Biochemist: This site on the ribonuclease P protein component from Bacteria candidate phyla mixes charged and polar groups, which water already satisfies, with scattered hydrophobic side chains. How can a nanobody compete with the water?

The target is: MLQKRYRLPPRLFNYIYDKGKKFRNEYGMLIATSYSSDITPKFGFVVSKKIGDAPDRHRMTRLLRVIVHESIEEFDLKDNGYIYEYIAFRFCDDYHELKKSFQKLLKKSIEYEKSNTLDN

The starting nanobody is: QVQLVESGGGLVQAGGSLKVSCAASGRTLGNRPVAWFRQAPGKEREFVSGIVGEDGTKYADSVKGRFTISRDNTKNTVSLQMDSLKPEDTAVYYCAAFRGFNGSISNPDNYAYWGQGTQVTVSS

Structural biologist: We can only judge from computation, since all structures and binding outcomes here are predicted rather than measured. Numbering runs sequentially along each chain, without an antibody scheme.

Biochemist: Does R32I with Y113H make the nanobody stickier?

Structural biologist: No, it is predicted to be less sticky. The replacements remove a charge from CDR1 and shrink a ring in CDR3, but neither design docks reliably, so contacts cannot explain the difference. The starting design stays.

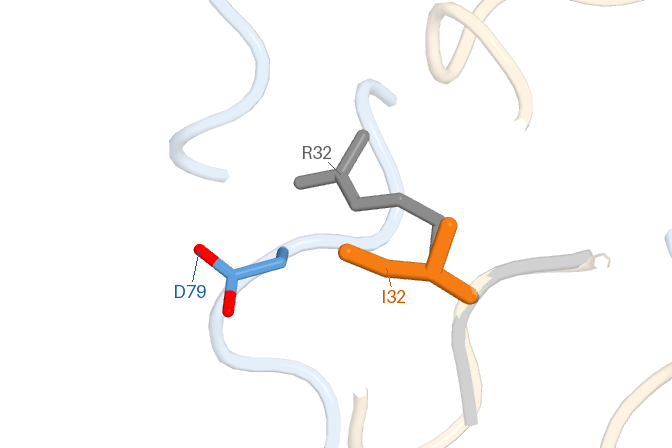
R32I near target Asp79, with the old binder laid onto the new pose, the old side chain gray, the new one orange and target residues blue. Only one of the repeated predictions is pictured each time, with dashes for its possible hydrogen bonds; the text follows the consensus of the predictions, so the two can differ.

Biochemist: Where does V52A with S104N stand against the start?

Structural biologist: Ahead in predicted binding, and both replacements carry forward. A defined pose appears, in which Asn104 of CDR3 lies against target Asp76, pairs with it backbone to backbone and makes a further hydrogen bond to it. Ala52 in CDR2 has no lasting target contact. The amide may reach where serine's hydroxyl cannot, though the alanine could help indirectly.

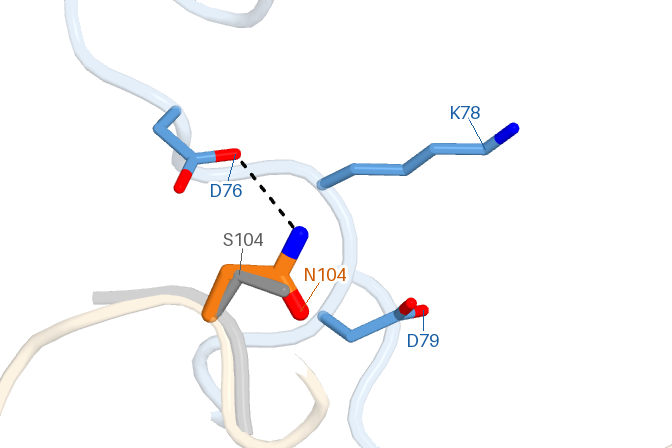
S104N beside target Asp76, Lys78 and Asp79.

Biochemist: Does N102G with P108E weaken or strengthen the grip?

Structural biologist: It weakens the predicted grip, and the pair is dropped. In CDR3, Asn102 hydrogen-bonds to target Asn80 and Tyr84 and rests against Tyr82 and Glu113, while the binder's Pro108 makes no consistent contact. The mutant has no reliable pose. Losing the amide, loosening the loop or adding a charge could each contribute.

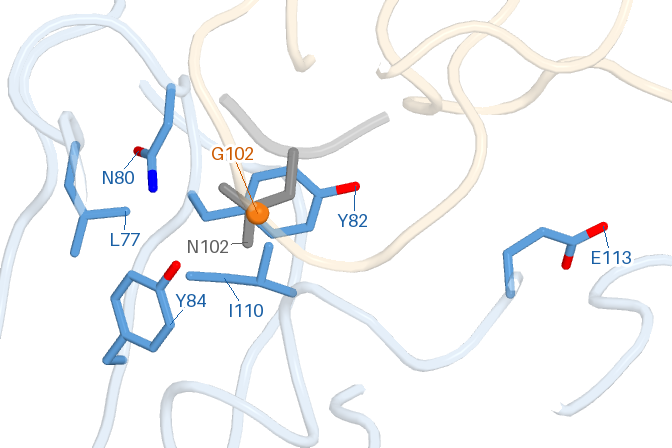
N102G among target Asn80, Tyr82, Tyr84 and Glu113.

Biochemist: True or false: I105V with N110G strengthens binding.

Structural biologist: False; predicted binding is far weaker, and the pose becomes uncertain. In the best design so far, CDR3's Ile105 touches target Ile39 and pairs its backbone with Asp79, while the binder's Asn110 grazes target Asp76. Valine may fall short of the hydrophobic contact, and glycine may slacken the loop.

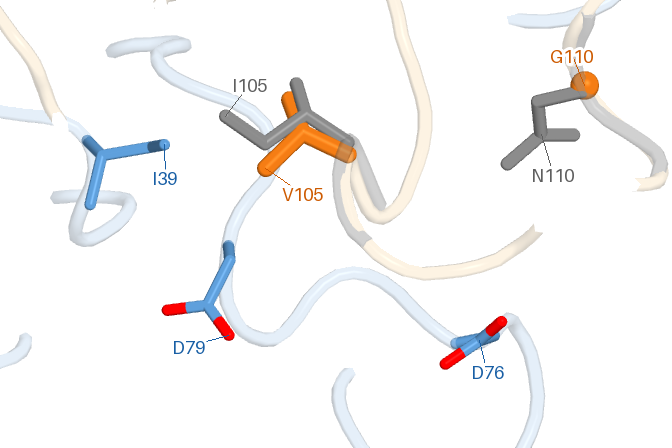
I105V and N110G with target Ile39, Asp76 and Asp79.

Biochemist: Is the binder stickier with G56R and N102G?

Structural biologist: No, it is predicted to be much less sticky, with no settled placement. Gly56 in CDR2 makes a backbone hydrogen bond with target Ser36, which a bulky arginine might disturb. The binder's Asn102 side chain goes too, so neither replacement can be blamed alone.

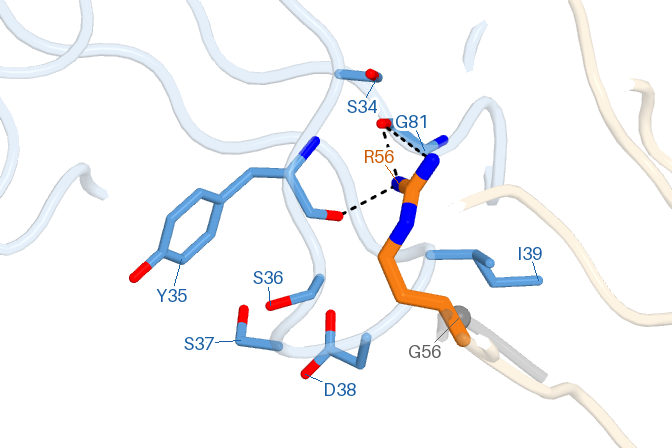
G56R near target Tyr35, Ser36 and Ser37.

Biochemist: How does R32W with Y113F compare with the best design so far?

Structural biologist: Far behind in predicted binding. The binder's Arg32 hydrogen-bonds to the backbone of target Asn116 and lies along Thr117 and Leu118. The binder's Tyr113 rests on target Leu118 and hydrogen-bonds to its backbone and to Asp119. Phenylalanine lacks the hydroxyl and tryptophan lacks arginine's flexible reach, which may be why the mutant finds no clear pose.

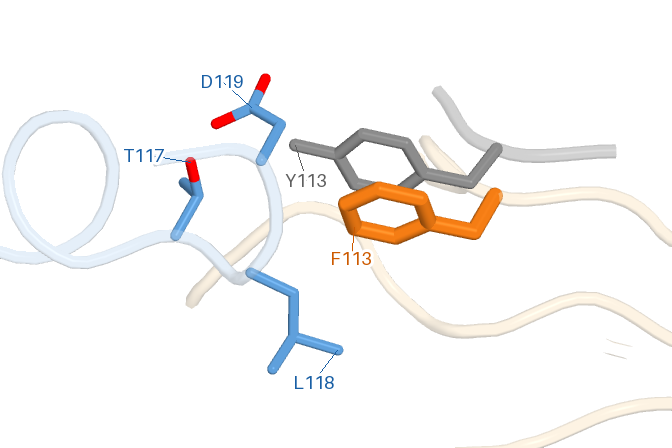
Y113F beside target Thr117, Leu118 and Asp119.

Biochemist: Does G103Y with N104Q tighten or loosen the grip?

Structural biologist: It greatly loosens the modelled grip, leaving no dependable pose. Gly103 in CDR3 only brushes target Asp76, Asp79 and Asn80, and a rigid aromatic ring may not fit there. Alternatively, glutamine's extra carbon may carry the binder's amide past its bond with target Asp76.

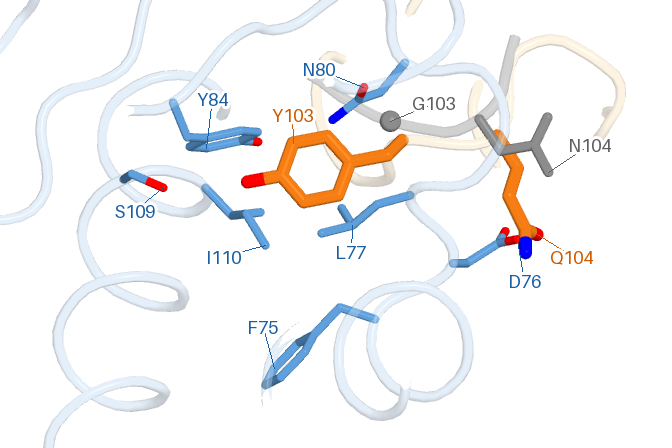
G103Y and N104Q, laid onto the earlier design's pose, near target Phe75, Asp76, Asn80 and Ile110.

Biochemist: True or false: D55S with N104S improves binding.

Structural biologist: False; computed binding falls sharply, and the docking is uncertain. Asp55 in CDR2 only skims target Ser36 and Ser37, whereas the binder's Asn104 is closely engaged with target Asp76. That makes the lost amide the likelier cause, though it is not isolated.

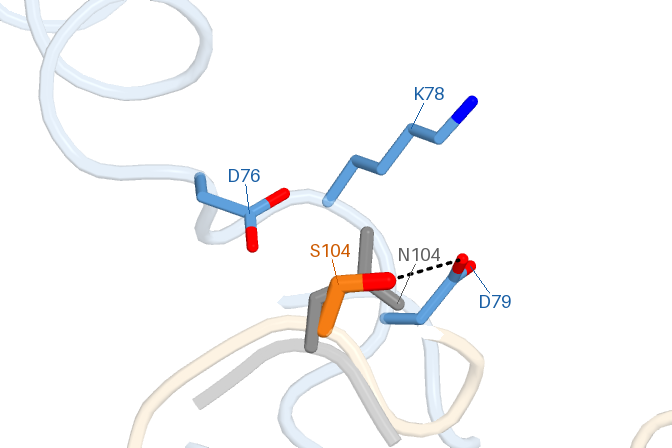
N104S beside target Asp76, Lys78 and Asp79.

Biochemist: Do G53T and G103L make it stickier?

Structural biologist: Yes, it is predicted to be much stickier, and both are kept. In CDR2, Thr53 meets target Ser34 where glycine had no stable contact, and its neighbour Glu54 now hydrogen-bonds to Ser34 and lies against it and Tyr35. In CDR3, Leu103 trades glycine's faint contacts for packing against target Ile110.

The binder also loses hydrogen bonds, from Gly56 to target Ser36 and from the Asn102 side chain to target Asn80 and Tyr84. The new contacts, including burial of hydrophobic surface, plausibly outweigh that, but the credit cannot be divided.

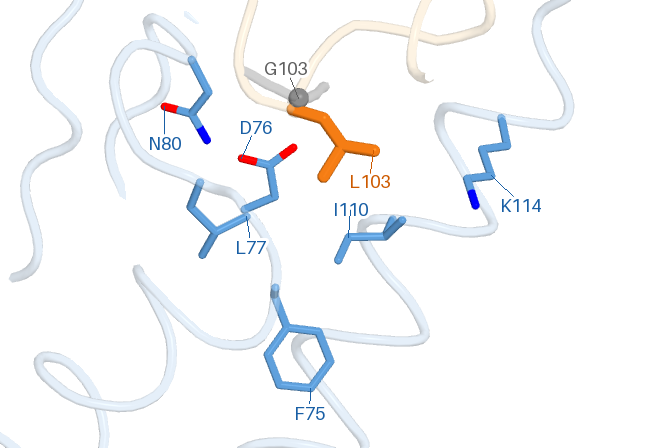
G103L among target Phe75, Leu77, Ile110 and Lys114.

Biochemist: Where does the K58R, N102F mutant stand?

Structural biologist: Far behind the best design so far in predicted binding, with no trustworthy pose. Lys58 in CDR2 lies against target Ile39 and forms a salt bridge with Asp79. Arginine keeps the charge but changes its shape and reach. The binder's Asn102 now sits against target Tyr82, Ile110 and Glu113 and bonds to the Ser109 backbone. Phenylalanine cannot make that bond and may be crowded.

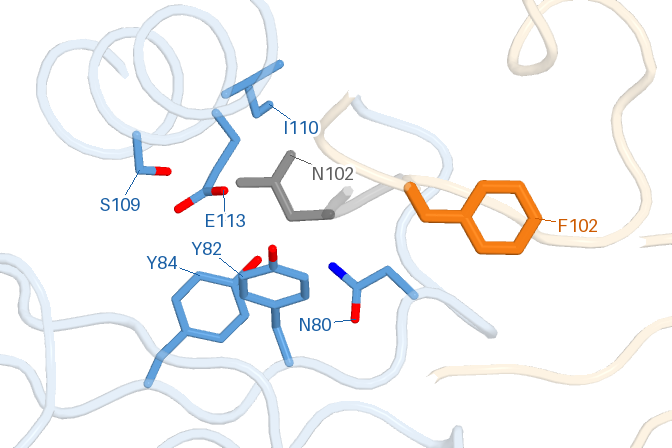
N102F among target Tyr82, Ser109, Ile110 and Glu113.

Biochemist: Does N102G alone weaken or strengthen the grip?

Structural biologist: It strengthens the predicted grip and carries forward. Gly102 keeps the backbone hydrogen bond to target Asn80 while shedding asparagine's other contacts, and the binder's Arg27 loses touch with target Asn120. Lost contacts do not explain a gain, but glycine may relieve strain beside the binder's Leu103. The earlier mutants containing N102G lacked that leucine and Thr53, and each carried another replacement, so either difference could matter.

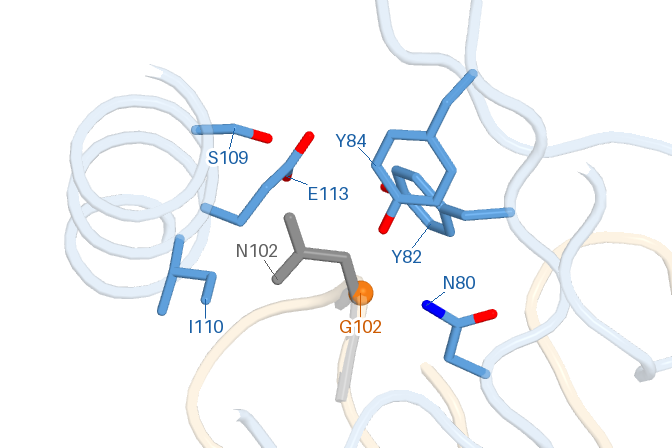
N102G with target Asn80, Tyr82, Ser109 and Ile110.

Biochemist: True or false: R99I with G100T strengthens binding.

Structural biologist: False; binding is expected to be far weaker. Both CDR3 residues lightly touch the target around Lys114 and Asn116, which hardly explains why the mutant has no firm pose. Side chains that branch close to the backbone may distort the loop.

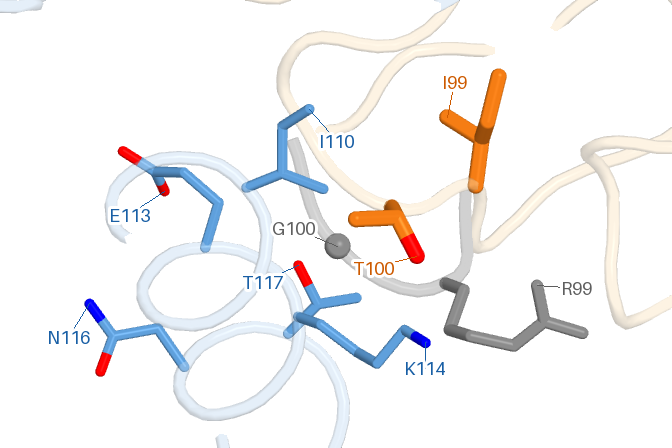
R99I and G100T near target Glu113, Lys114, Asn116 and Thr117.

Biochemist: Does L103G with P108E make it stickier?

Structural biologist: No, far less sticky in the prediction, and no longer reliably docked. The binder's Leu103 nestles against target Ile110 and Lys114, packing that glycine cannot supply. Its Pro108 still has no steady partner, but may matter for loop shape.

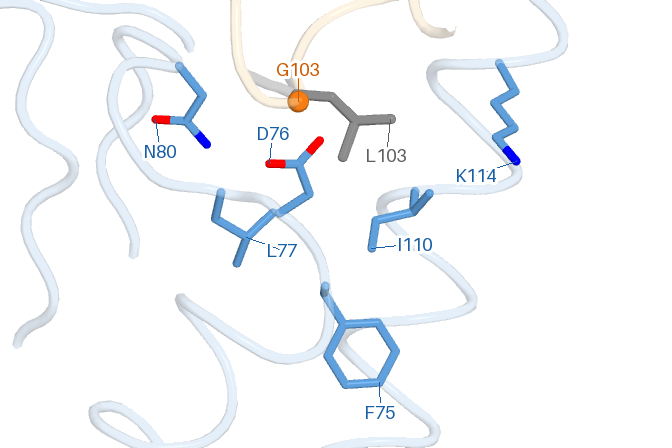
L103G, laid onto the earlier design's pose, near target Phe75, Ile110 and Lys114.

Biochemist: Is N104S with N107S ahead of the best design so far, or behind?

Structural biologist: Far behind in computed binding, with an unresolved pose. Both CDR3 asparagines hydrogen-bond to target Asp76. Serine can also donate a hydrogen bond, but is probably too short at one or both positions.

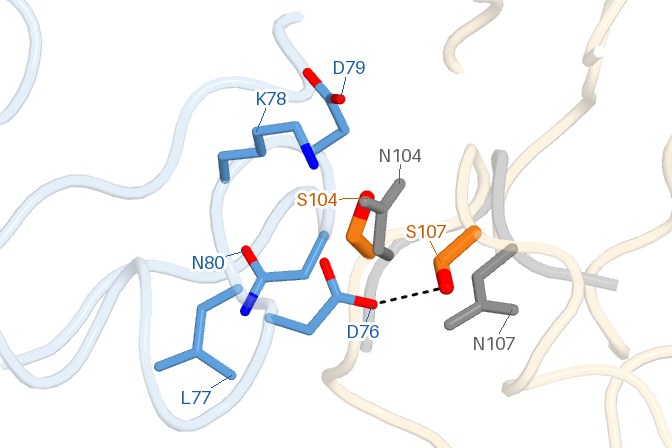
N104S and N107S beside target Asp76, Lys78 and Asp79.

Biochemist: What does L29P with E54Y do to the grip?

Structural biologist: It greatly weakens the predicted grip, and no convincing pose remains. The binder's Glu54 hydrogen-bonds to target Ser34 and lies along Tyr35 and Ser36, where a tyrosine ring may fit poorly. Leu29 only grazes target Leu118, but proline could bend CDR1.

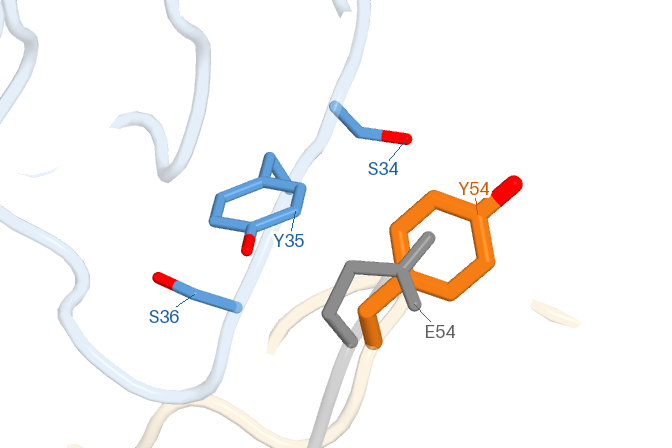
E54Y beside target Ser34, Tyr35 and Ser36.

Biochemist: Which design is best overall?

Structural biologist: The one carrying V52A, G53T, N102G, G103L and S104N. It is predicted to bind far better than the start, with a confidently modelled interface.

Its sequence is: QVQLVESGGGLVQAGGSLKVSCAASGRTLGNRPVAWFRQAPGKEREFVSGIATEDGTKYADSVKGRFTISRDNTKNTVSLQMDSLKPEDTAVYYCAAFRGFGLNISNPDNYAYWGQGTQVTVSS

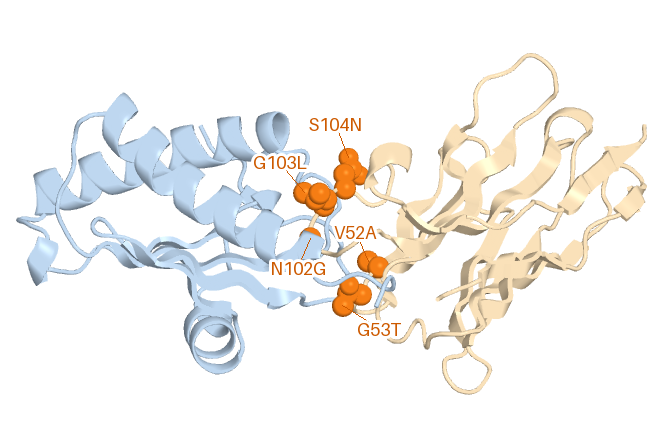
The whole final complex, with the target pale blue, the binder pale orange and side chains that differ from the start as orange spheres.

Biochemist: So what does this target want from a binder?

Structural biologist: The predictions favor a CDR3 that combines polar recognition with hydrophobic packing. Its Asn104, Asn107 and Asn110 offer hydrogen bonds to target Asp76, while the backbones of its Gly102, Asn104 and Ile105 bond to target Asn80, Asp76 and Asp79, respectively. Beside the tiny Gly102, aliphatic Leu103 covers target Ile110 and Lys114, and aromatic Phe101 meets target Tyr82, Glu113 and Asn116.

On one flank, CDR2 sets small Thr53 and polar Glu54 against target Ser34, and positive Lys58 against target Asp79. On the other, the binder's Arg27, Arg32 and Tyr113 donate hydrogen bonds to the target backbone and join framework Val2 around target Leu118.

The predictions disfavor resizing the binder's Asn104, stripping its Leu103, putting aromatic rings at positions 32, 54 or 102, and adding bulk at Gly56 or Gly100. Even conservative replacements at 58, 105 and 113 accompany large predicted losses. All these warnings come from paired replacements, so each marks a risk rather than a proven cause.